# Side-chain edits in a nanobody against a DUF7352 domain-containing protein

The target was a DUF7352 domain-containing protein from Bacteroidota.

Target sequence: MNTIHKFILPMKEESTITMPFGARIIKGENQEGFVAIWAIINTAAPSVDRHFRLYKTGQEIKETPEKLVFIGRADIHVGMDIGMHIFELI

Starting nanobody, numbered sequentially along the chain: EVQLQESGGGLVQAGGSLRLSCAASGSISSFKATGWYRQAPGKQREVVAVIYSDGDIYYVDSVKGRFTISRDNAKNTVYLQMNSLKPEDTAVYYCNVFRDYYADGMEWGKGTLVTVSS

Predicted starting complex, target first:
């Protein structure tokens, strides 16, 4: 069955999320203080690991930029607003 | 569904300590993150500390070295140990949980008031 699932990204530079194979990421944003992504998934698909990066404005990006696919931006309130830029590493 | 109940708030002098507890009911086997947030009157709710299912922990800079989040899996309870409290820490403290796949919105407790007097 095709449906939309939500996944949390930890607030750290690098993370690996297990997702159904072929998941198509459609959005990334702040959800009530968490960095979240949404994807179209098939519930019958096998699981695979997918790799993500979070960068703040002004943070050094150590990955080759061509390997990063932009997903979205999450403004997180931690006493001040911080923009977290959400990427998948291909 | 999960019900969350905070406890341990109160009035404390600056420099003092409090330990907040957040007890969860129901099944929690799928929790991906559990956190503490706070909201002072007239301010936005802000992140204080988050513990993730892989064991990673995040603290906002203003509480690093003073606050410690921990989890007791056997009791389905998350704690916030608050040391060296300052008047700026005065707020209602809320716990929450994040679970993948579920509807938009978060599961929040009702909050516990912490007042730090100078």
């Amino acid at each position: 069955m095709n449906t939309i699932h939500k996944f949390i990204l930890p607030m750290k530079e690098e993370s690996t999320i297990t997702m159904p194979f072929g998941a198509r990421i459609i959005k990334g944003e702040n959800q009530e203080g968490f960095v979240a992504i949404w994807a179209i998934i098939n519930t019958a698909a096998p699981s695979v690991d997918r790799h993500f990066r979070l960068y703040k404005t002004g943070q050094e990006i150590k990955e080759t930029p061509e390997k990063l696919v932009f997903i979205g931006r999450a403004d997180i309130h931690v006493g001040m607003d911080i923009g977290m830029h959400i990427f998948e590493l291909i | 569904e999960v019900q969350l109940q905070e406890s341990g708030g109160g009035l404390v002098q600056a420099g003092g300590s409090l330990r907040l507890s957040c007890a969860a009911s129901g099944s929690i086997s799928s929790f991906k993150a559990t956190g503490w947030y706070r909201q002072a009157p007239g301010k936005q709710r802000e992140v204080v500390a988050v513990i993730y299912s892989d064991g990673d922990i995040y603290y906002v800079d203003s509480v690093k070295g003073r606050f410690t989040i921990s989890r007791d899996n056997a009791k389905n309870t998350v704690y916030l140990q608050m040391n060296s409290l300052k008047p700026e820490d005065t707020a209602v403290y809320y716990c929450n949980v994040f679970r993948d796949y579920y509807a938009d919105g978060m599961e929040w407790g009702k909050g516990t008031l912490v007042t730090v007097s100078s």

All structures and outcomes described here were predicted by computation, and none was measured in an experiment.

## Proline in place of Met106

Met106, in the nanobody's CDR3, lay against target Glu32 and Phe34. With proline there, predicted binding was stronger, and the mutant became the parent for the next edit. Proline kept both contacts, although binder Lys32 left target Ile8. Its rigid ring may have steadied the loop while still offering Phe34 a nonpolar surface.

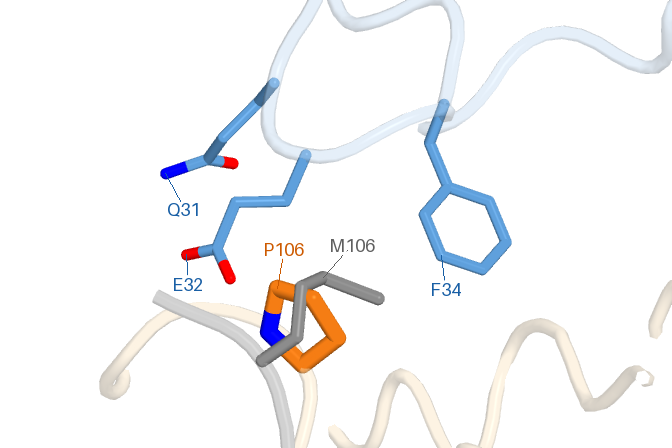
Proline in place of Met106 near target Gln31, Glu32 and Phe34, with the old side chain gray, the new one orange and target residues blue. These views use one predicted model apiece and draw its polar contacts as dashes; a bond that most other predictions lack is treated as absent in the text.

## Glutamine in place of Phe98

Phe98 of CDR3 touched target Lys6, Ile8 and Phe34. Glutamine at this position increased predicted affinity and was carried forward. It stayed against Ile8 and Phe34 and formed hydrogen bonds to target Lys6 and Gln31. The site mixed polar and nonpolar groups, which probably suited an amide on a flexible stem better than a plain aromatic ring.

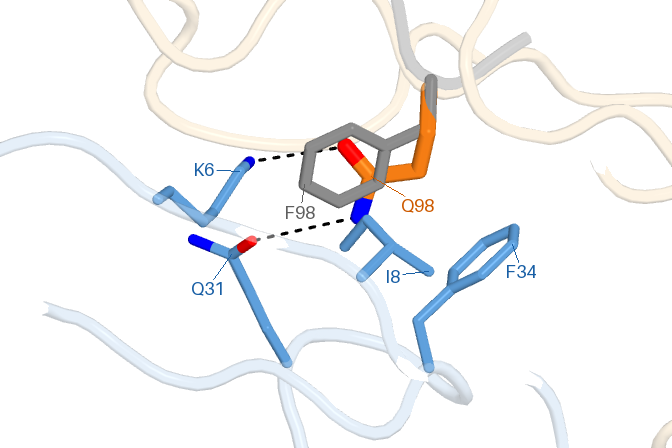
Glutamine in place of Phe98, with target Lys6, Ile8, Gln31 and Phe34.

## Glycine in place of Tyr58

Tyr58 of CDR2 rested on target Met11 and Val78. Replacing it with glycine was predicted to be very harmful, and the parent was kept. The mutant could not be placed reliably on the target. Removing the side chain presumably uncovered these hydrophobic residues and may also have loosened the binder's backbone.

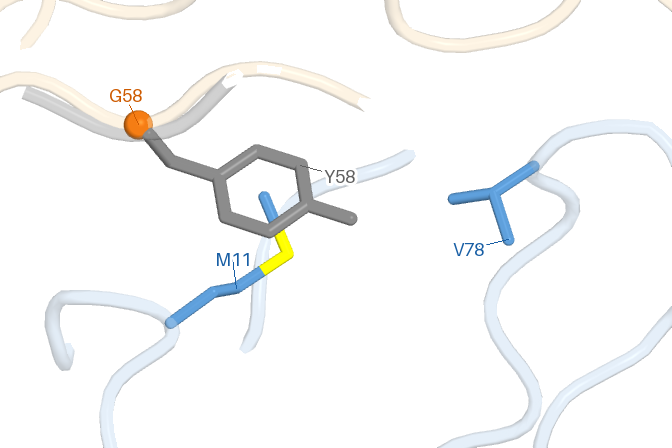
Glycine in place of Tyr58, with target Met11 and Val78.

## Serine in place of Tyr58

Serine was also substituted for the ring that covered target Met11 and Val78. The modelled interaction became far weaker, and the edit was dropped. Again no dependable binding arrangement emerged. Since serine is less flexible than glycine, the loss of hydrophobic bulk was the likelier common cause.

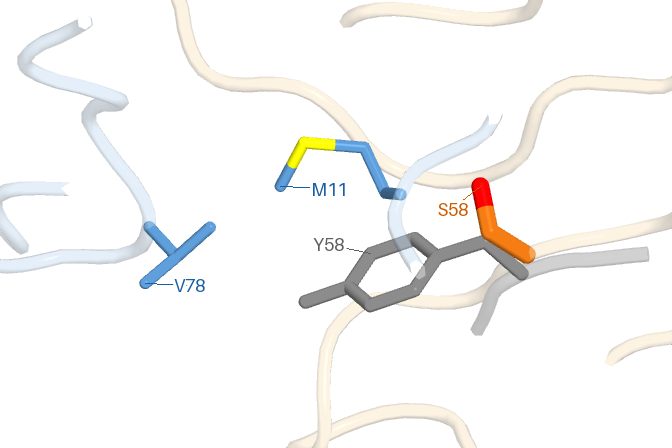
Serine in place of Tyr58, with target Met11 and Val78.

## Isoleucine in place of Tyr58 and tyrosine in place of Pro106

This mutant altered both Tyr58, which contacted target Met11 and Val78, and Pro106, which contacted target Glu32 and Phe34. Together the edits were predicted to be about neutral, so the parent stayed.

Ile58 touched only Met11, while Tyr106 met Phe34 and hydrogen-bonded to target Lys6. The nanobody shifted: its Arg45 gained a salt bridge to Glu32 and a backbone hydrogen bond to target Gly33, while its Ala33, Tyr37 and Gln44 lost interactions. Isoleucine may have supplied enough hydrophobic bulk at 58, but the effects of the edits could not be separated.

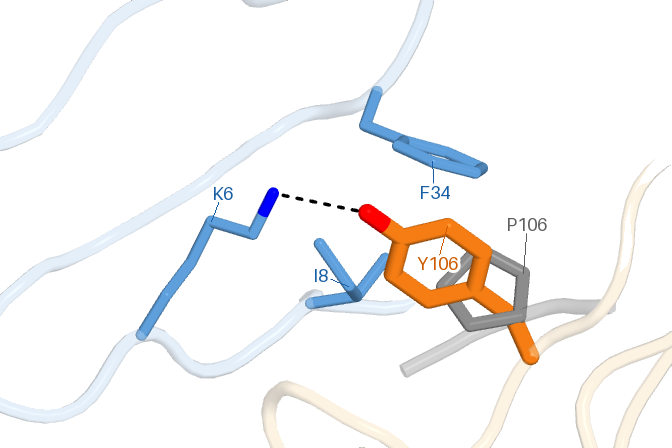
Tyrosine in place of Pro106 near target Lys6, Ile8 and Phe34, with the parent laid onto the mutant's pose.

## Tyrosine in place of Asp56

Asp56 of CDR2 lay against target Lys12 and formed a salt bridge with it. Tyrosine here was predicted to be helpful, and this mutant became the parent. The ring spread over target Pro10, Met11 and Lys12, and its hydroxyl could account for a new hydrogen bond to the Met11 backbone. This broader coverage apparently outweighed both the lost salt bridge and the lost contact between binder Tyr58 and target Val78.

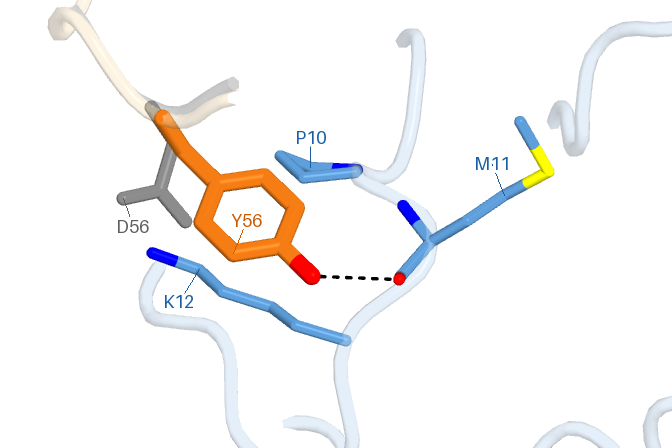
Tyrosine in place of Asp56, with target Pro10, Met11 and Lys12.

## Tryptophan in place of Asn96

Asn96, at the base of CDR3, touched target Phe34. Predicted affinity fell sharply with tryptophan, which was not retained. The model found no convincing complex. Several binder residues already surrounded Phe34, so there was probably no room for such a large ring.

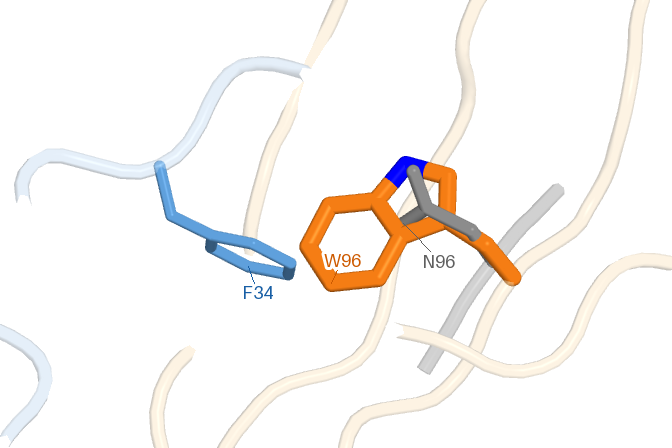
Tryptophan in place of Asn96, with target Phe34.

## Serine in place of Asp100

Asp100 of CDR3 hydrogen-bonded to the backbone of target Ile8. The change to serine was predicted to be harmless but offered no gain, and aspartate remained. Ser100 only grazed target Lys6. Binder Gln98 lost its hydrogen bond to target Gln31, while binder Tyr58 regained target Val78. Either the lost bonds contributed little or the recovered contact offset them.

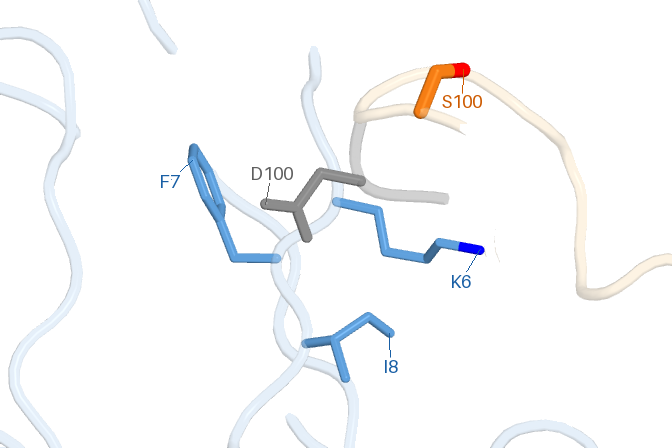
Serine in place of Asp100, with target Lys6, Phe7 and Ile8.

## Alanine in place of Tyr101 and serine in place of Tyr102

In CDR3, Tyr101 lay against target His5 and Phe7, and both tyrosines hydrogen-bonded through their backbones to target Lys6. The modelled interaction grew stronger with this pair of edits, and both entered the parent.

Ala101 kept the His5 contact and the backbone bond to Lys6, whereas Ser102 merely brushed His5. Binder Tyr58 and Pro106 gained contact with target Val78 and Gln31, respectively, while binder Lys32 left target Ile8 and binder Tyr52 and Tyr56 each lost an interaction with target Met11. Backbone pairing with the target strand evidently did not need the rings. The contacts did not clearly explain the gain, and neither edit could be credited alone.

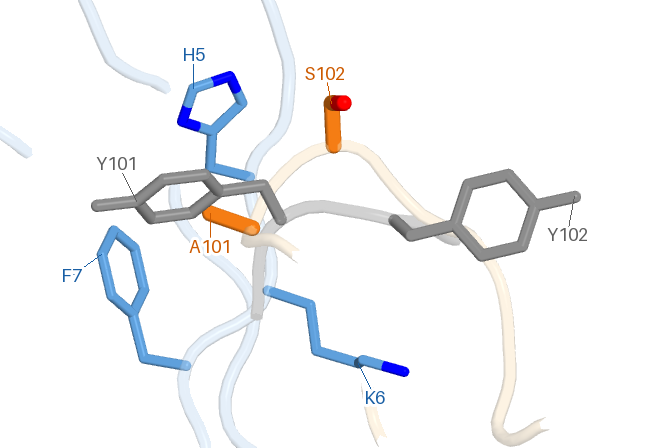
Alanine in place of Tyr101 and serine in place of Tyr102, with target His5, Lys6 and Phe7.

## Tryptophan in place of Tyr56

Binder Tyr56 now contacted target Pro10 and Lys12 and hydrogen-bonded to the Met11 backbone. Tryptophan weakened predicted binding, so tyrosine stayed. The larger ring touched Pro10, Met11 and Lys12 but lacked the hydrogen bond. Among other rearrangements, binder Tyr52 bonded to the Met11 backbone and left target Ile8. Tyrosine's size and hydroxyl probably fitted this loop better than extra aromatic area.

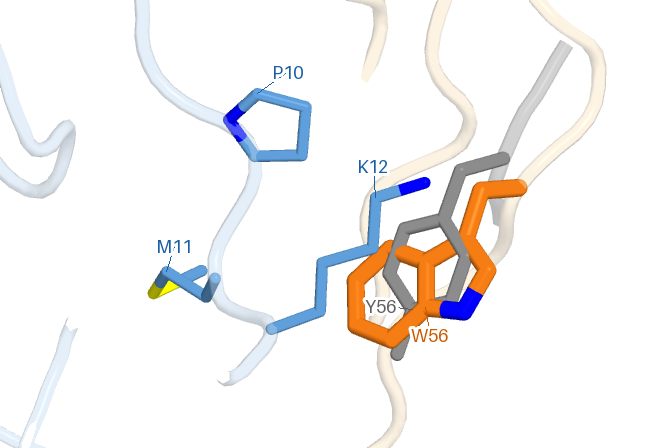
Tryptophan in place of Tyr56, with target Pro10, Met11 and Lys12.

## Isoleucine in place of Asn96

Isoleucine replaced the binder's Asn96 next to target Phe34. Predicted affinity decreased, and the edit was set aside. Ile96 still touched Phe34, but binder Pro106 no longer did, and binder Glu46 lost target Val78. Together with the tryptophan result, this suggested a tight site where added nonpolar bulk disturbed the neighbors.

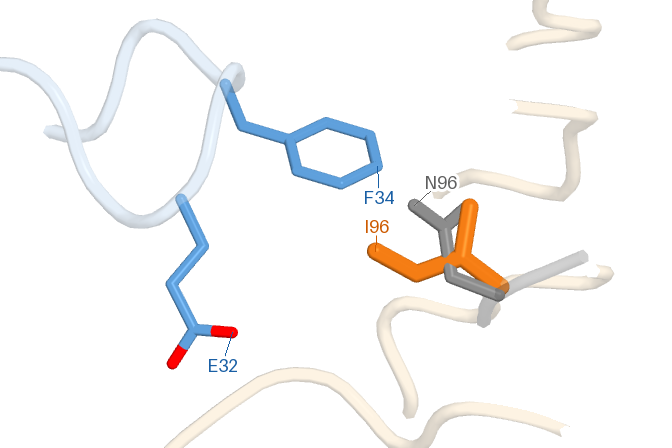
Isoleucine in place of Asn96, with target Glu32 and Phe34.

## Serine in place of Tyr52

Tyr52 of CDR2 lay across target Ile8 and Pro10. With serine, predicted binding was much weaker, and the parent was unchanged. The mutant's position on the target was uncertain. Serine was probably too short and polar to cover this hydrophobic patch.

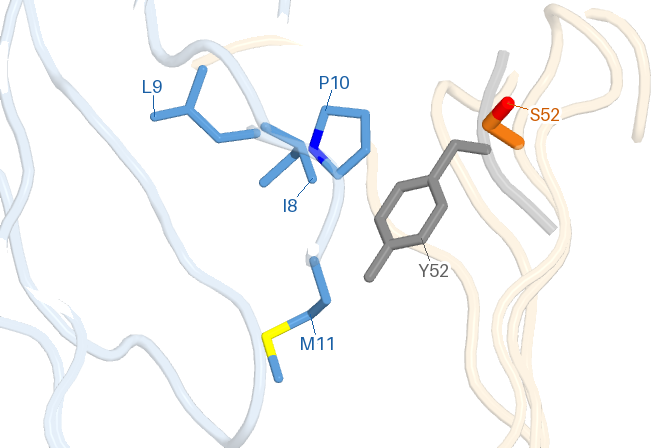
Serine in place of Tyr52, laid onto the parent's pose, with target Ile8, Leu9, Pro10 and Met11.

## Threonine in place of Tyr52

Threonine was next put in place of the same ring over target Ile8 and Pro10. It too caused a large drop in predicted affinity and was discarded. No trustworthy complex was obtained. The additional methyl group apparently could not replace the reach and flat face of tyrosine.

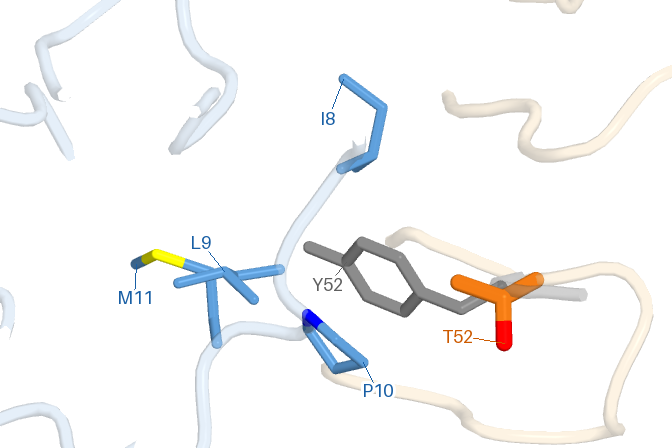
Threonine in place of Tyr52, laid onto the parent's pose, with target Ile8, Leu9, Pro10 and Met11.

## Phenylalanine in place of Tyr52 and serine in place of Asp104

Tyr52 contacted target Ile8 and Pro10, and the backbone of Asp104 in CDR3 hydrogen-bonded to target Lys6 and Gln31. The combined edits were predicted to be strongly harmful, and neither was kept.

Phe52 preserved the ring's contacts and added target Met11, while Ser104 kept the bond to Lys6 but not to Gln31. Other contacts were gained, so the interface did not readily explain so large a decline. The missing hydroxyl at 52, the missing carboxylate at 104, or both could have been responsible.

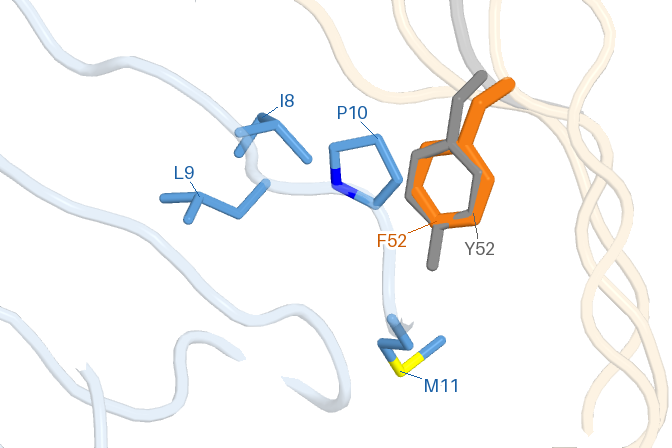
Phenylalanine in place of Tyr52, with target Ile8, Leu9, Pro10 and Met11.

## Tyrosine in place of Asp54

Asp54 of CDR2 formed a salt bridge with target Lys12. Tyrosine made the modelled interaction weaker and was not adopted. It found no consistent partner on the target, and binder Tyr58 lost target Val78. Unlike the same substitution at 56, this one gave up a charge pair without new coverage, which likely accounted for the decline.

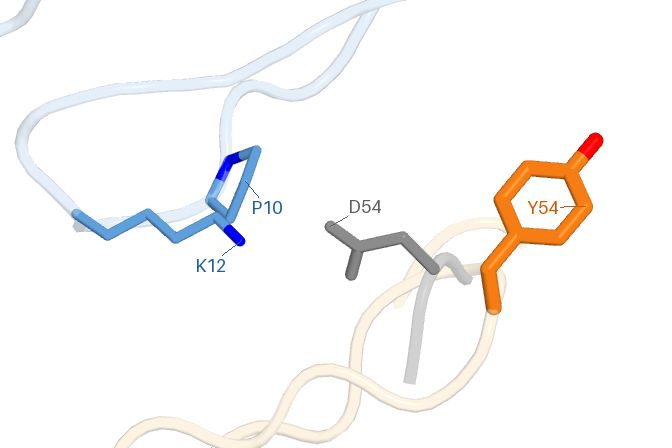
Tyrosine in place of Asp54, with target Pro10 and Lys12.

## Tyrosine in place of Val50

Val50 of CDR2 made only light contact with target Phe34. Predicted binding was far weaker with tyrosine, so valine remained. The ring reached target Met11 and Phe34, and some contacts appeared elsewhere. However, binder Asp54 lost its salt bridge to target Lys12, Pro106 left Phe34, and Trp108 no longer lay against target Glu32. The bulkier residue may have wedged the surfaces out of alignment.

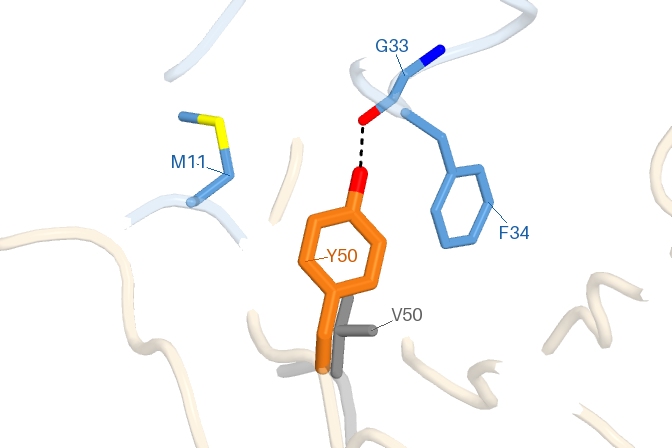
Tyrosine in place of Val50, with target Met11, Gly33 and Phe34.

## Isoleucine in place of Tyr56 and threonine in place of Tyr58

Binder Tyr56 touched target Pro10 and Lys12 and bonded to the Met11 backbone, while Tyr58 covered target Met11 and Val78. Replacing both greatly decreased predicted affinity, and the parent was retained. The model could not settle on a credible placement. The result agreed with the poor tolerance for small polar residues at 58, though the isoleucine at 56 may also have contributed.

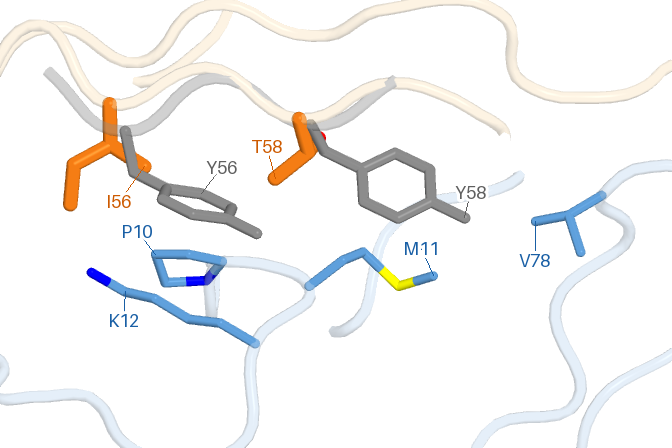
Isoleucine in place of Tyr56 and threonine in place of Tyr58, laid onto the parent's pose, with target Pro10, Met11, Lys12 and Val78.

## Serine in place of Gly105

Gly105 of CDR3 only skimmed target Lys6 and Gln31. Serine was predicted to be very harmful and was not carried forward. It lightly touched target Gln31 and Glu32. Binder Asp104 lost its backbone bond to Gln31 and Tyr58 left target Val78, although contacts with target Ile8 and Met11 were gained. These exchanges hardly explained the size of the effect; the loop may have needed a backbone shape accessible mainly to glycine.

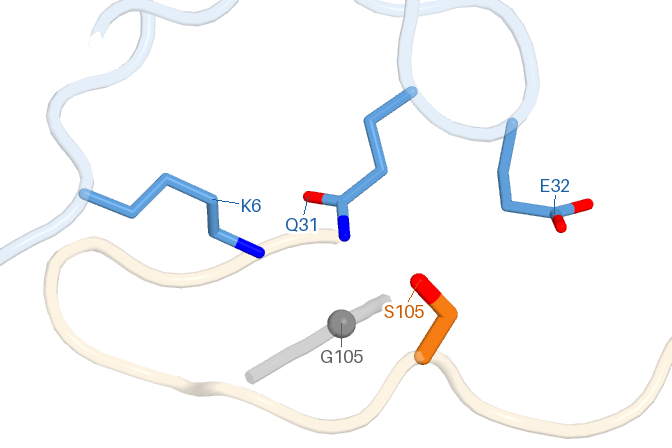
Serine in place of Gly105, with target Lys6, Gln31 and Glu32.

## The overall best design

The best design carried tyrosine in place of Asp56, glutamine in place of Phe98, alanine in place of Tyr101, serine in place of Tyr102 and proline in place of Met106. Its predicted binding was far stronger than that of the starting nanobody, and its interface was modelled with confidence.

Final sequence: EVQLQESGGGLVQAGGSLRLSCAASGSISSFKATGWYRQAPGKQREVVAVIYSDGYIYYVDSVKGRFTISRDNAKNTVYLQMNSLKPEDTAVYYCNVQRDASADGPEWGKGTLVTVSS

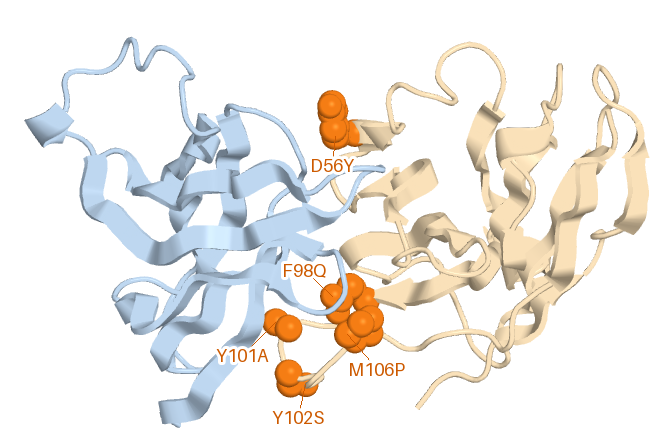
The whole final complex, with the target pale blue, the binder pale orange and the side chains that differ from the start as orange spheres.

## What the predictions favored for this target

The predictions favored broad CDR2 coverage of target Ile8, Pro10, Met11 and Val78. This came from tyrosines at binder positions 52, 56 and 58, with Asp54 supplying a negative charge for target Lys12. Isoleucine at 58 was tolerated, but only tested alongside another edit.

Around target Phe34 they favored compact binder residues, namely Val50, Asn96 and Pro106, with Gln98 combining nonpolar contact and a hydrogen bond to target Lys6. CDR3 also engaged Lys6 through its backbone at 101 and 104. Small residues at 101 and 102 were favored as a pair, glycine was preferred at 105, and position 100 accepted serine.

The framework completed the interface: Tyr37 met target Gly33 and Phe34, Trp108 met Glu32, and Gln44, Glu46, Val47 and Val60 lined the stretch from His77 to Gly79. These positions were not edited, so their preferences remained unknown.

The changes to avoid, according to the predictions, were small side chains at 52 or 58, added bulk at 50 or 96, tryptophan at 56, serine at 105, and loss of the charge at 54.